# Reading a nanobody interface on a PqqD family protein, one mutation at a time

Target, PqqD family protein: MSKVVDITDKLNFEESPKLVIRGELYTVNDSAEAMLKMMAYFDDQPTAKTVVEVYEILFSEEDRNRINALKLNFQDLTTIIKAAMDLVRGADDDEESPS

Starting binder, a nanobody (VHH) and the first running best: QVQLQQSGGGLVQAGGSLRLSCAASGRTSSINAMGWFRQAPGKEREFVGGINFIFGVITYADSVRGRFTISRDDAKATVYLQMNSLKPEDTAVYYCATVGPNQVNLKDEDFNIWGQGTQVTVSS

Co-folded model of the target and the binder:
Amino acid sequence: MSKVVDITDKLNFEESPKLVIRGELYTVNDSAEAMLKMMAYFDDQPTAKTVVEVYEILFSEEDRNRINALKLNFQDLTTIIKAAMDLVRGADDDEESPS
Amino acid sequence: QVQLQQSGGGLVQAGGSLRLSCAASGRTSSINAMGWFRQAPGKEREFVGGINFIFGVITYADSVRGRFTISRDDAKATVYLQMNSLKPEDTAVYYCATVGPNQVNLKDEDFNIWGQGTQVTVSS
């Protein structure tokens, strides 16, 4: 007979974190899939390409369209990405690159 | 602009520890990455490790991985290099450096603001 184990009570099921920008909410993708994708991009030292790729993982296309419509400069965009990373990683936890 | 002030070097016996500090001042909110480099007499400068502040990612050179630890204090705009299990081969002048506000890379040629350097001497 196959084993069936219900692990529902061992899972957290927390809602994804959100950022507020000018009173509007933006959902940060903190899924396990998103975290695994980002870790793969961190195998080497981050580059400008890494910024674009992480931005596309952290935010849905709809939310990215709303952020892009703000016409932010590069520093403002990296500030948003940093805030999103702090939410998914914890503000006081830096992570060593695998490489 | 941005200025970098280093501290914390000195003489230590092999197997010992030192902690280097790199304090940034000026427009520190625009710093996307900081790196540690070292240069021994007669050798080329080499990357030791660095931190990308956008992603919170720390990278180490293979020669120091597991022995050196990078950490930060954002309130003080300061990055630390904790050096444990020091070897005579770690003897060098250590530099911290940062990239400009629109740069993300930790490559040597992309760093344009450098600290003054700190001597670390590890005796056998």
């Amino acid at each position: 007979m196959s084993k069936v184990v219900d692990i529902t009570d061992k899972l957290n099921f927390e809602e994804s974190p959100k950022l507020v920008i000018r009173g509007e909410l933006y959902t940060v993708n903190d899924s396990a899939e998103a975290m695994l994708k980002m870790m793969a991009y961190f195998d080497d030292q981050p580059t400008a390409k890494t910024v674009v790729e992480v931005y596309e993982i952290l935010f849905s296309e709809e939310d990215r369209n709303r952020i892009n419509a703000l016409k932010l400069n590069f520093q403002d965009l990296t500030t948003i990405i940093k805030a999103a990373m702090d939410l998914v990683r914890g503000a006081d936890d830096d992570e060593e690159s695998p490489s | 602009q941005v200025q970098l002030q280093q501290s914390g070097g000195g003489l230590v016996q092999a197997g010992g520890s030192l902690r280097l500090s790199c304090a940034a001042s000026g427009r520190t909110s625009s710093i996307n990455a900081m790196g540690w480099f070292r240069q021994a007499p007669g050798k080329e400068r080499e990357f030791v490790g660095g931190i990308n502040f956008i992603f919170g990612v720390i990278t180490y050179a293979d020669s120091v991985r597991g022995r050196f630890t990078i950490s930060r204090d954002d309130a003080k705009a300061t990055v630390y290099l904790q050096m444990n299990s020091l070897k005579p081969e770690d003897t060098a002048v250590y530099y911290c450096a940062t990239v400009g506000p629109n740069q993300v890379n930790l490559k040597d040629e992309d760093f344009n603001i450098w600290g003054q350097g700190t001597q670390v001497t590890v005796s056998s």

All structures and binding effects here are computed from models, and no experiment has tested them. Residues are numbered sequentially along each chain, not by an antibody scheme.

## CDR1 and CDR2 on the helical face

Q: The first candidate carries N32D, a mutation in the binder's CDR1. How does it compare with the starting design?

A: N32D is predicted to destabilize the complex strongly, so the starting design remains the running best. The binder's Asn32 only grazes the target's Phe74 and Thr78, and with Asp32 the model finds no reliable placement. Loss of the neutral amide may matter, but such light contact leaves the size of the drop largely unexplained.

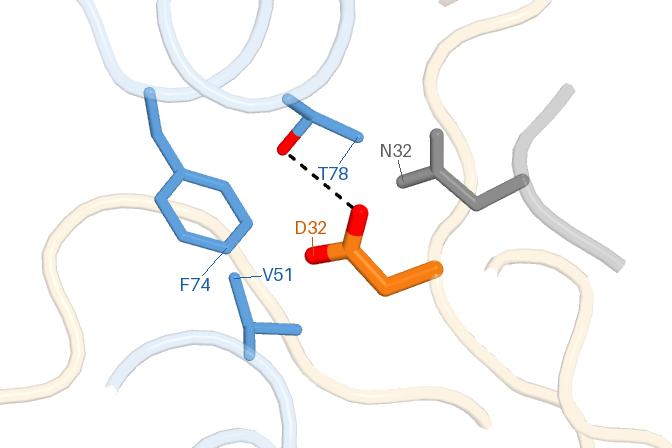
Close-up of N32D, with the old side chain gray, the new one orange and target residues Val51, Phe74 and Thr78 blue. In every panel, a dashed line is a polar contact in that particular model; the description keeps to bonds found in a majority of the models.

Q: Two CDR2 phenylalanines change together in the next candidate, F53Y and F55Y. What does adding a hydroxyl to each ring do?

A: The pair is computed to be strongly unfavorable, and neither mutation is kept. In the running best, Phe55 packs against the target's Phe42, Pro46, Thr50, Val51, Val54, Ile81 and Met85, and its backbone hydrogen-bonds to Arg89. Phe53 merely grazes Lys82. The double mutant has no dependable pose. A polar hydroxyl probably sits poorly among Phe55's mostly hydrophobic neighbors, though the pairing hides each mutation's share.

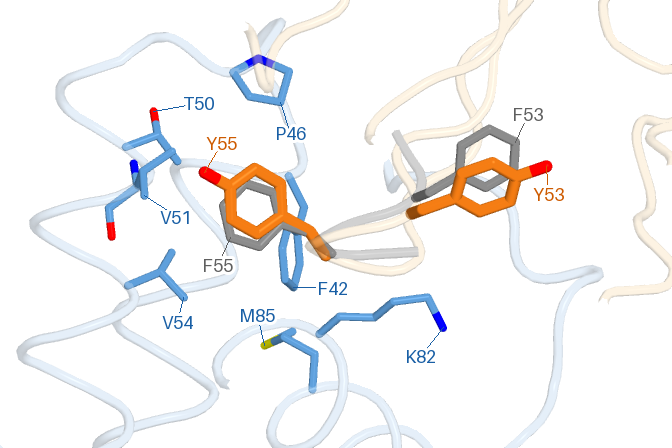
Close-up of F53Y and F55Y, with target residues Phe42, Pro46, Thr50, Val51, Val54, Lys82 and Met85.

Q: T59S trims a methyl group from a residue near the end of CDR2. Does the candidate differ from the running best?

A: T59S is predicted to leave the stability of the complex about the same, and the running best keeps Thr59. That threonine lightly touches the target's Gln45 and Ser97; Ser59 keeps only the Gln45 contact. Both side chains are small and carry a hydroxyl, which probably explains why so little changes.

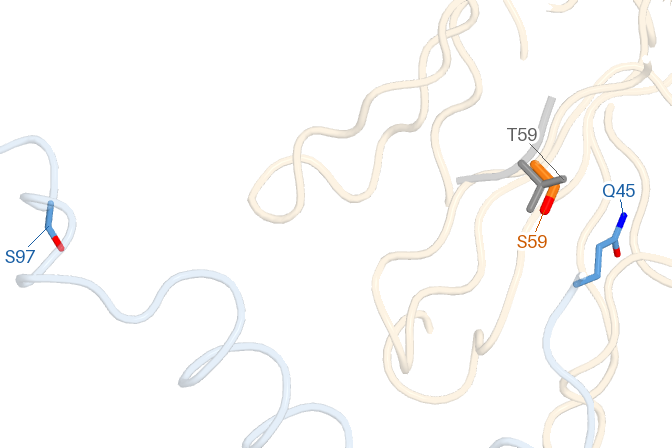
Close-up of T59S, with target residues Gln45 and Ser97.

Q: CDR1 position 32 comes up again, now with N32S. What happens with a small, uncharged replacement?

A: This candidate is computed to be unfavorable, by a plain margin, so Asn32 stays. Its light contacts with target residues Phe74 and Thr78 give way to an interface the model cannot place with confidence. Serine is polar but shorter and lacks the amide, as does the aspartate tried earlier. Both results fit a preference for asparagine here, although the contacts alone do not prove it.

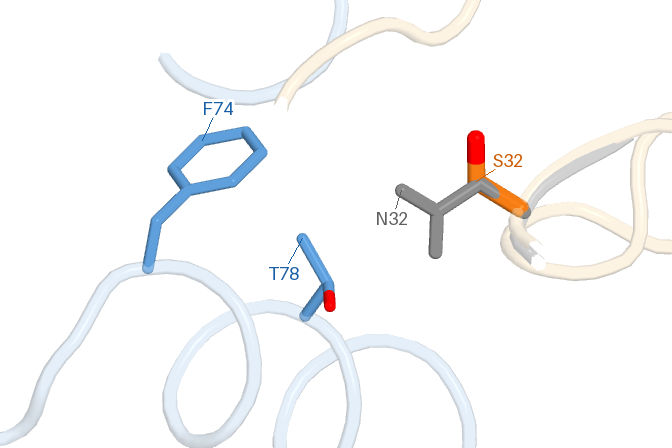
Close-up of N32S, with target residues Phe74 and Thr78.

## CDR3 and the Gln45 loop

Q: Two CDR3 mutations arrive together, P101A and L106V. What do these smaller side chains do?

A: Together they are predicted to stabilize the complex strongly. Both are carried forward in a new running best. Ala101 now packs on the target's Gln75, where Pro101 only grazed Phe74, while Val106 touches Gln45 more lightly than Leu106 did. Elsewhere in the binder, Phe47 packs on Gln45, the Gly50 backbone hydrogen-bonds to Gln45, and Thr59 packs on Asp44. The smaller side chains may let the binder settle closer to this loop, but the two effects are not separated.

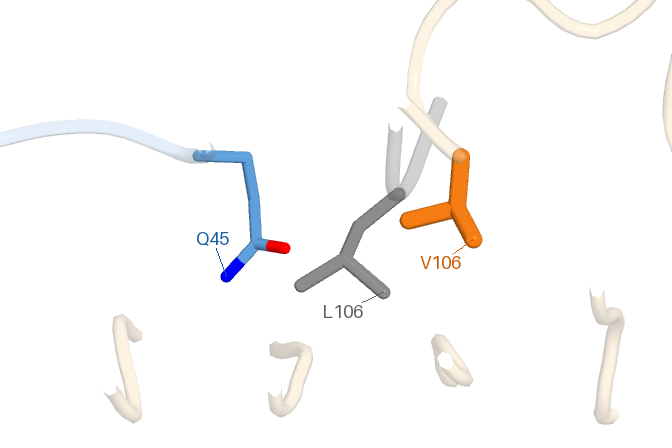
Close-up of L106V, with target residue Gln45.

## The CDR2 tip and its hydrophobic neighbors

Q: The next candidate joins S29G in CDR1 to F55M in CDR2. Can a flexible, hydrophobic methionine stand in for the phenylalanine?

A: The combination is computed to be strongly unfavorable and is dropped. Phe55 still has its broad packing on target residues from Phe42 to Met85 and its backbone hydrogen bond to Arg89, whereas Ser29 only skims Gln75. With both changed, no trustworthy pose emerges. Methionine is hydrophobic but not aromatic, so losing the ring is a plausible cause; S29G could also contribute.

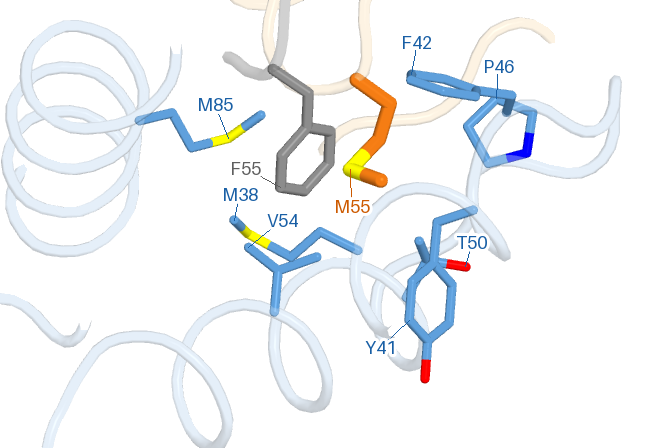
Close-up of F55M, with target residues Met38, Tyr41, Phe42, Pro46, Thr50, Val54 and Met85.

Q: F53M makes a similar exchange two residues earlier, and this time alone. How does the candidate fare?

A: F53M is predicted to destabilize the complex strongly, and Phe53 remains. Met53 grazes the target's Lys82 just as Phe53 did, so the direct contact explains nothing. The differences lie elsewhere: Val57 gains packing on Pro46 and Asn102 on Phe74, while Phe47 loses its packing on Gln45, Thr59 its packing on Asp44, and Gly50 its backbone hydrogen bond to Gln45. The loss of contacts around the Gln45 loop may be part of the cost.

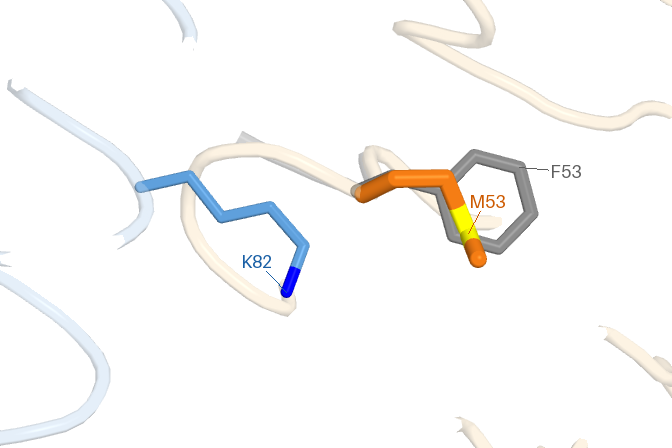
Close-up of F53M, with target residue Lys82.

Q: F55Y returns, now alongside I58L, also in CDR2. Does the new partner change the picture?

A: This candidate is strongly unfavorable by computation, and the running best is unchanged. Phe55 gives up its wide hydrophobic contact and Ile58 its light touches on the target's Glu95, Glu96 and Ser97, with no confident arrangement to replace them. The tyrosine hydroxyl is again a reasonable suspect, since it adds polarity among hydrophobic residues. Still, F55Y has never been seen alone, so the blame stays shared.

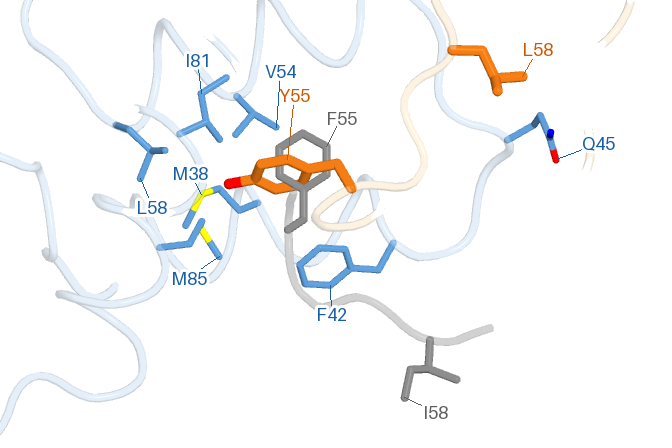
Close-up of F55Y and I58L, with target residues Met38, Phe42, Gln45, Val54, Ile81 and Met85, and the binder's new Leu58.

Q: Next come F53H and I54A, neighbors at the tip of CDR2. What follows from a more polar ring beside a much smaller side chain?

A: The two mutations are together predicted to destabilize the complex strongly; neither is adopted. Ile54 packs on the target's Thr78 and Ile81, and Phe53 brushes Lys82, but the altered pair gives no reliable pose. Alanine has too little surface to replace isoleucine's packing, which is one likely reason. The contribution of F53H cannot be read separately.

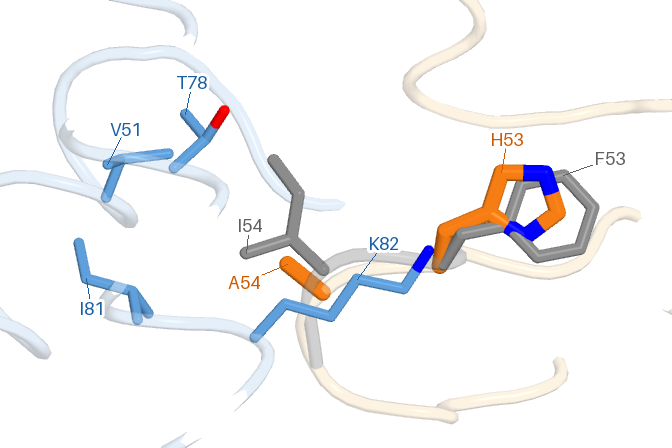
Close-up of F53H and I54A, the variant laid onto the earlier design's pose, with target residues Val51, Thr78, Ile81 and Lys82.

## Loop glycines and their surroundings

Q: G100R puts a long, positively charged side chain into CDR3. What becomes of the complex?

A: G100R is computed to be strongly unfavorable, so the glycine stays. Gly100 has no steady contact with the target, which means no lost interaction can account for the result. The variant has no dependable pose either. A bulky charged residue may disturb the loop where glycine had no side chain at all, but that is only an inference.

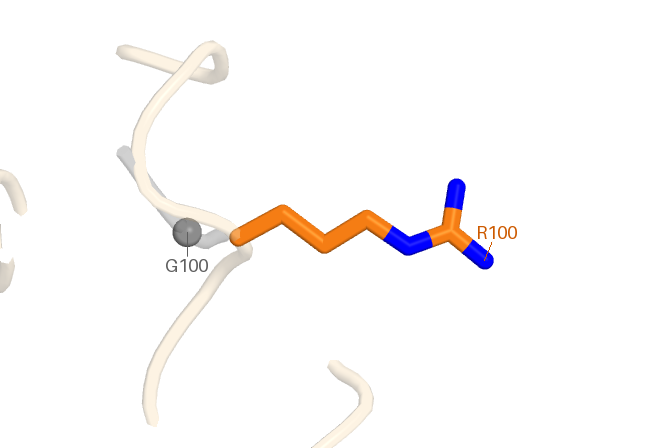
Close-up of G100R, with no target residue close enough to be drawn.

Q: The next candidate pairs F55I with T59K, both in CDR2. Do a branched hydrophobic residue and a positive charge suit these places?

A: As a pair they are predicted to be strongly destabilizing, and both are left out. Phe55 loses its extensive packing, and Thr59 loses its packing on the target's Asp44 and its hydrogen bond to Gln45; the model offers no confident alternative. Isoleucine is smaller than phenylalanine and has no ring, so it probably fills the space less well. Whether Lys59 helps or harms near Asp44 remains hidden.

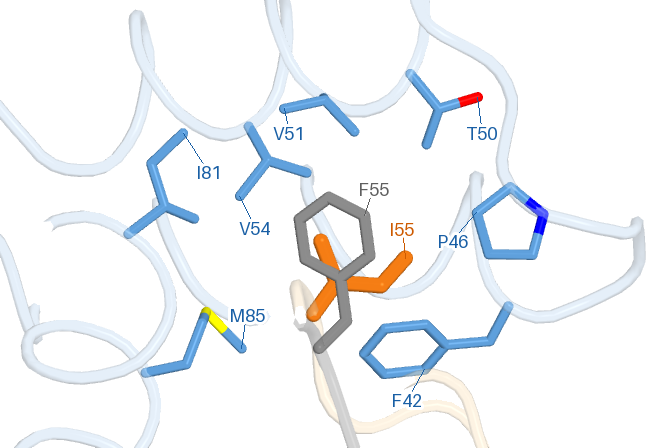
Close-up of F55I, with target residues Phe42, Pro46, Thr50, Val51, Val54, Ile81 and Met85.

Q: G50V adds a side chain at the start of CDR2. Does the extra hydrophobic surface pay?

A: The mutation is computed to be unfavorable, and Gly50 is retained. Val50 actually keeps the backbone hydrogen bond to the target's Gln45 and adds packing on it. Ser29 gains a hydrogen bond to Gln75, while Val57 gains a backbone hydrogen bond to Gln45 and packing on Pro46. Against this, Phe47 no longer packs on Gln45, Phe55 on Ile81, or Thr59 on Asp44. The added bulk probably shifts neighbors that were better placed before.

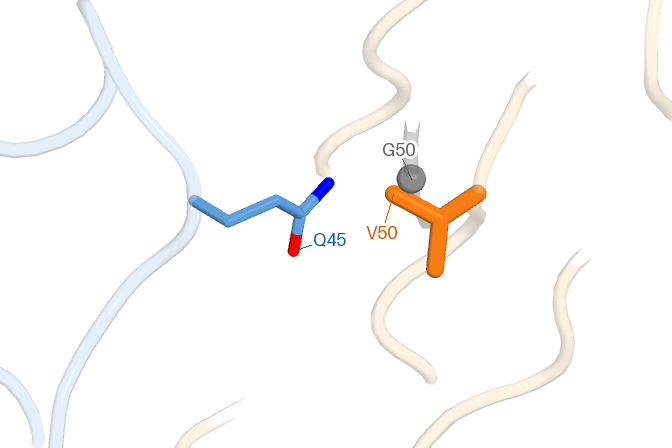
Close-up of G50V, with target residue Gln45.

Q: I51H swaps a hydrophobic CDR2 side chain for a polar ring. How is the candidate judged?

A: It is predicted to destabilize the complex strongly, leaving Ile51 in the running best. Ile51 only skims the target's Gln45, and His51 yields no reliable pose. Since so little direct contact is at stake, the damage may come from a polar ring replacing a hydrophobic side chain within the loop, though the contacts cannot confirm this.

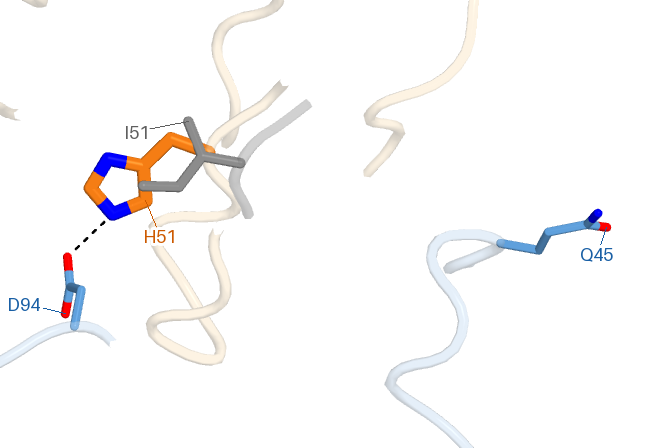
Close-up of I51H, with target residues Gln45 and Asp94.

Q: What if V57T in CDR2 is combined with A101D in CDR3?

A: The combination is strongly unfavorable by computation, and neither mutation is kept. Val57 packs on the target's Phe42 and Ala101 on Gln75; with both altered, the placement is no longer trustworthy. Threonine is close to valine in size but more polar, which may weaken the contact with Phe42. Asp101 adds a charge as well, and nothing here tells the two effects apart.

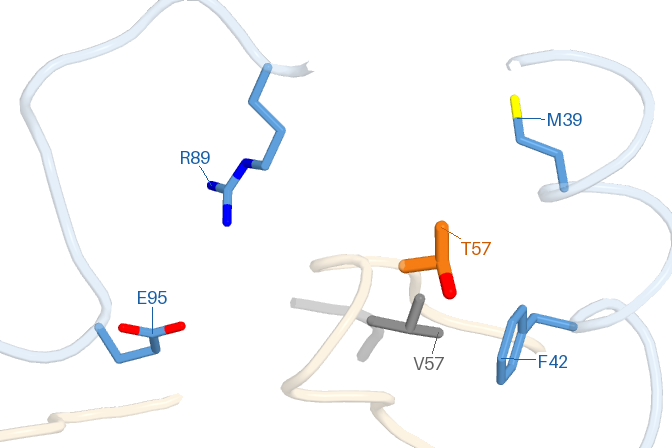
Close-up of V57T, with target residues Met39, Phe42, Arg89 and Glu95.

Q: F53D places a negative charge near the target's positively charged Lys82. Does the opposite charge help?

A: No: F53D is predicted to destabilize the complex strongly, and Phe53 stays once more. The phenylalanine barely reaches Lys82, and Asp53 gives no confident pose in which a salt bridge could be trusted. Opposite charge is evidently not enough in the model. Why phenylalanine matters so much here is not visible in its few contacts.

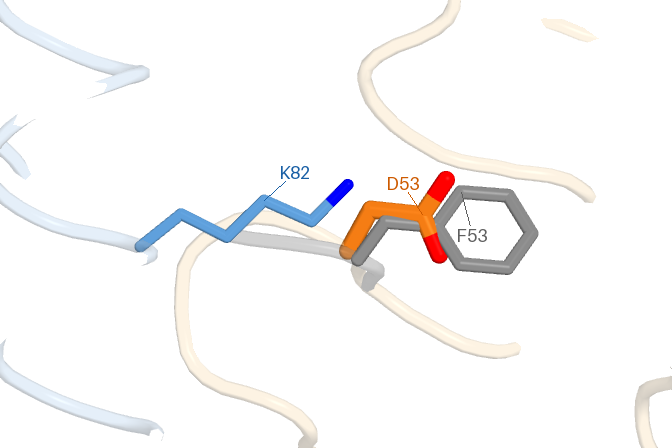
Close-up of F53D, the variant laid onto the earlier design's pose, with target residue Lys82.

## The end of CDR3 and the CDR2 rim

Q: F111D replaces a hydrophobic residue near the end of CDR3 with a charged one. What is the effect?

A: F111D is computed to be favorable, by a plain margin, and it joins P101A and L106V in the new running best. Neither Phe111 nor Asp111 steadily touches the target. Ser30 gains packing on Gln75, Val57 on Pro46, and Asn102 on Phe74, while Arg72 loses its salt bridge with Asp94. Any benefit must therefore be indirect, and the contacts do not show how it arises.

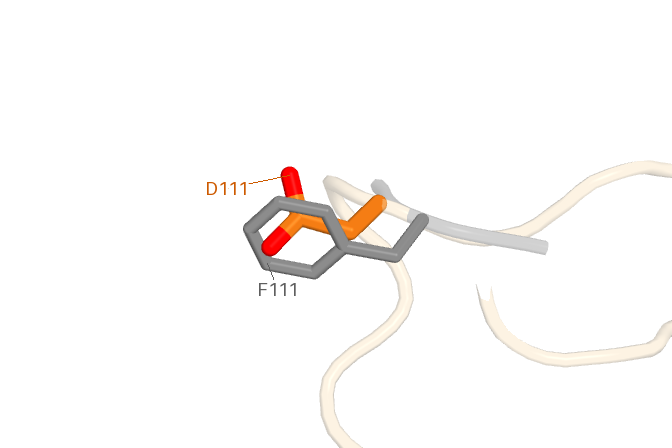
Close-up of F111D, with no target residue close enough to be drawn.

Q: S29Y in CDR1 and G56D in CDR2 are introduced together. What do a larger aromatic residue and a new negative charge bring?

A: Together they are predicted to stabilize the complex, again plainly, and both are carried forward. The contacts offer no clear reason. Tyr29 touches the target's Gln75 as lightly as Ser29 did, and Asp56 replaces a glycine that grazed Arg89 but lies near the like-charged Asp86, which should count against it. The credit cannot be divided between the two.

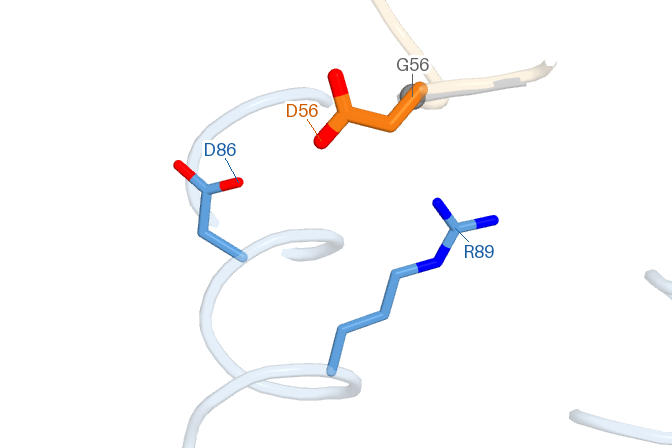
Close-up of G56D, with target residues Asp86 and Arg89.

Q: F55V tests CDR2 position 55 by itself. How does a small hydrophobic side chain perform there?

A: F55V is computed to be unfavorable, so Phe55 stays. Val55 still packs on the target's Phe42, Pro46 and Val54, but its contacts with Thr50, Val51, Ile81 and Met85 are gone, as is the backbone hydrogen bond to Arg89. Ile54 picks up packing on Val51, and Asp56 is no longer close to Asp86, yet neither change makes up the difference. Valine is probably too small to cover the same surface.

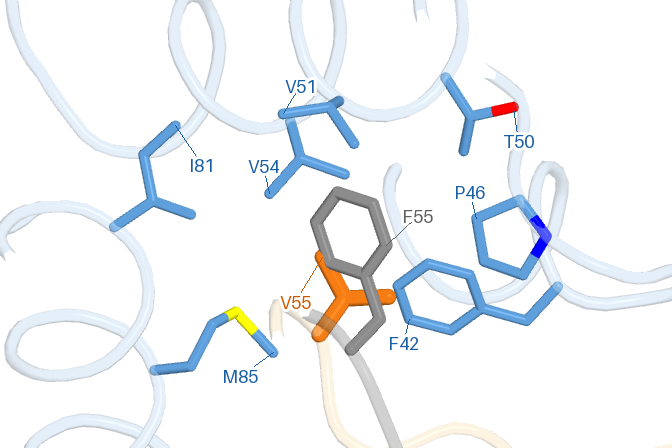
Close-up of F55V, with target residues Phe42, Pro46, Thr50, Val51, Val54, Ile81 and Met85.

## The whole complex

The overall best design carries P101A, L106V, F111D, S29Y and G56D, and is predicted to be far more stable in complex than the starting design.

Final binder: QVQLQQSGGGLVQAGGSLRLSCAASGRTYSINAMGWFRQAPGKEREFVGGINFIFDVITYADSVRGRFTISRDDAKATVYLQMNSLKPEDTAVYYCATVGANQVNVKDEDDNIWGQGTQVTVSS

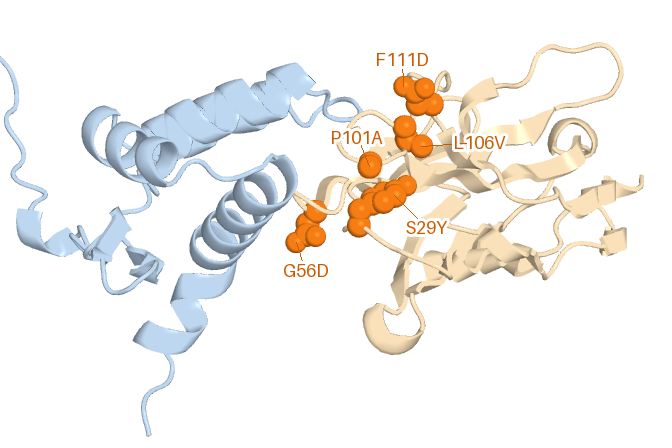
The whole final complex, target pale blue and binder pale orange, with the side chains that differ from the start as orange spheres.

## What this target wants from a binder

The predictions favor a large aromatic, hydrophobic side chain at binder position 55, set among target residues Phe42, Pro46, Thr50, Val51, Val54, Ile81 and Met85. Valine alone falls short there; tyrosine, methionine and isoleucine also fare badly, but always with a second mutation. Phenylalanine is favored at 53 too, for reasons its contacts do not reveal. Ile54 and Val57 supply further hydrophobic packing, though their replacements were never tested alone.

Around the target's Asp44 and Gln45, the final model favors a small hydroxyl side chain at 59, glycine at 50, and Lys107, which forms a salt bridge with Asp44. Toward Phe74, Asn102 and Val104 provide packing, and asparagine is preferred at 32.

The predictions advise against bulk at glycines 50 and 100, a polar ring at 51, and relying on opposite charge at 53. They support smaller residues at 101 and 106 as a pair, Tyr29 with Asp56 as a pair, and Asp111 on its own, with the mechanisms still open.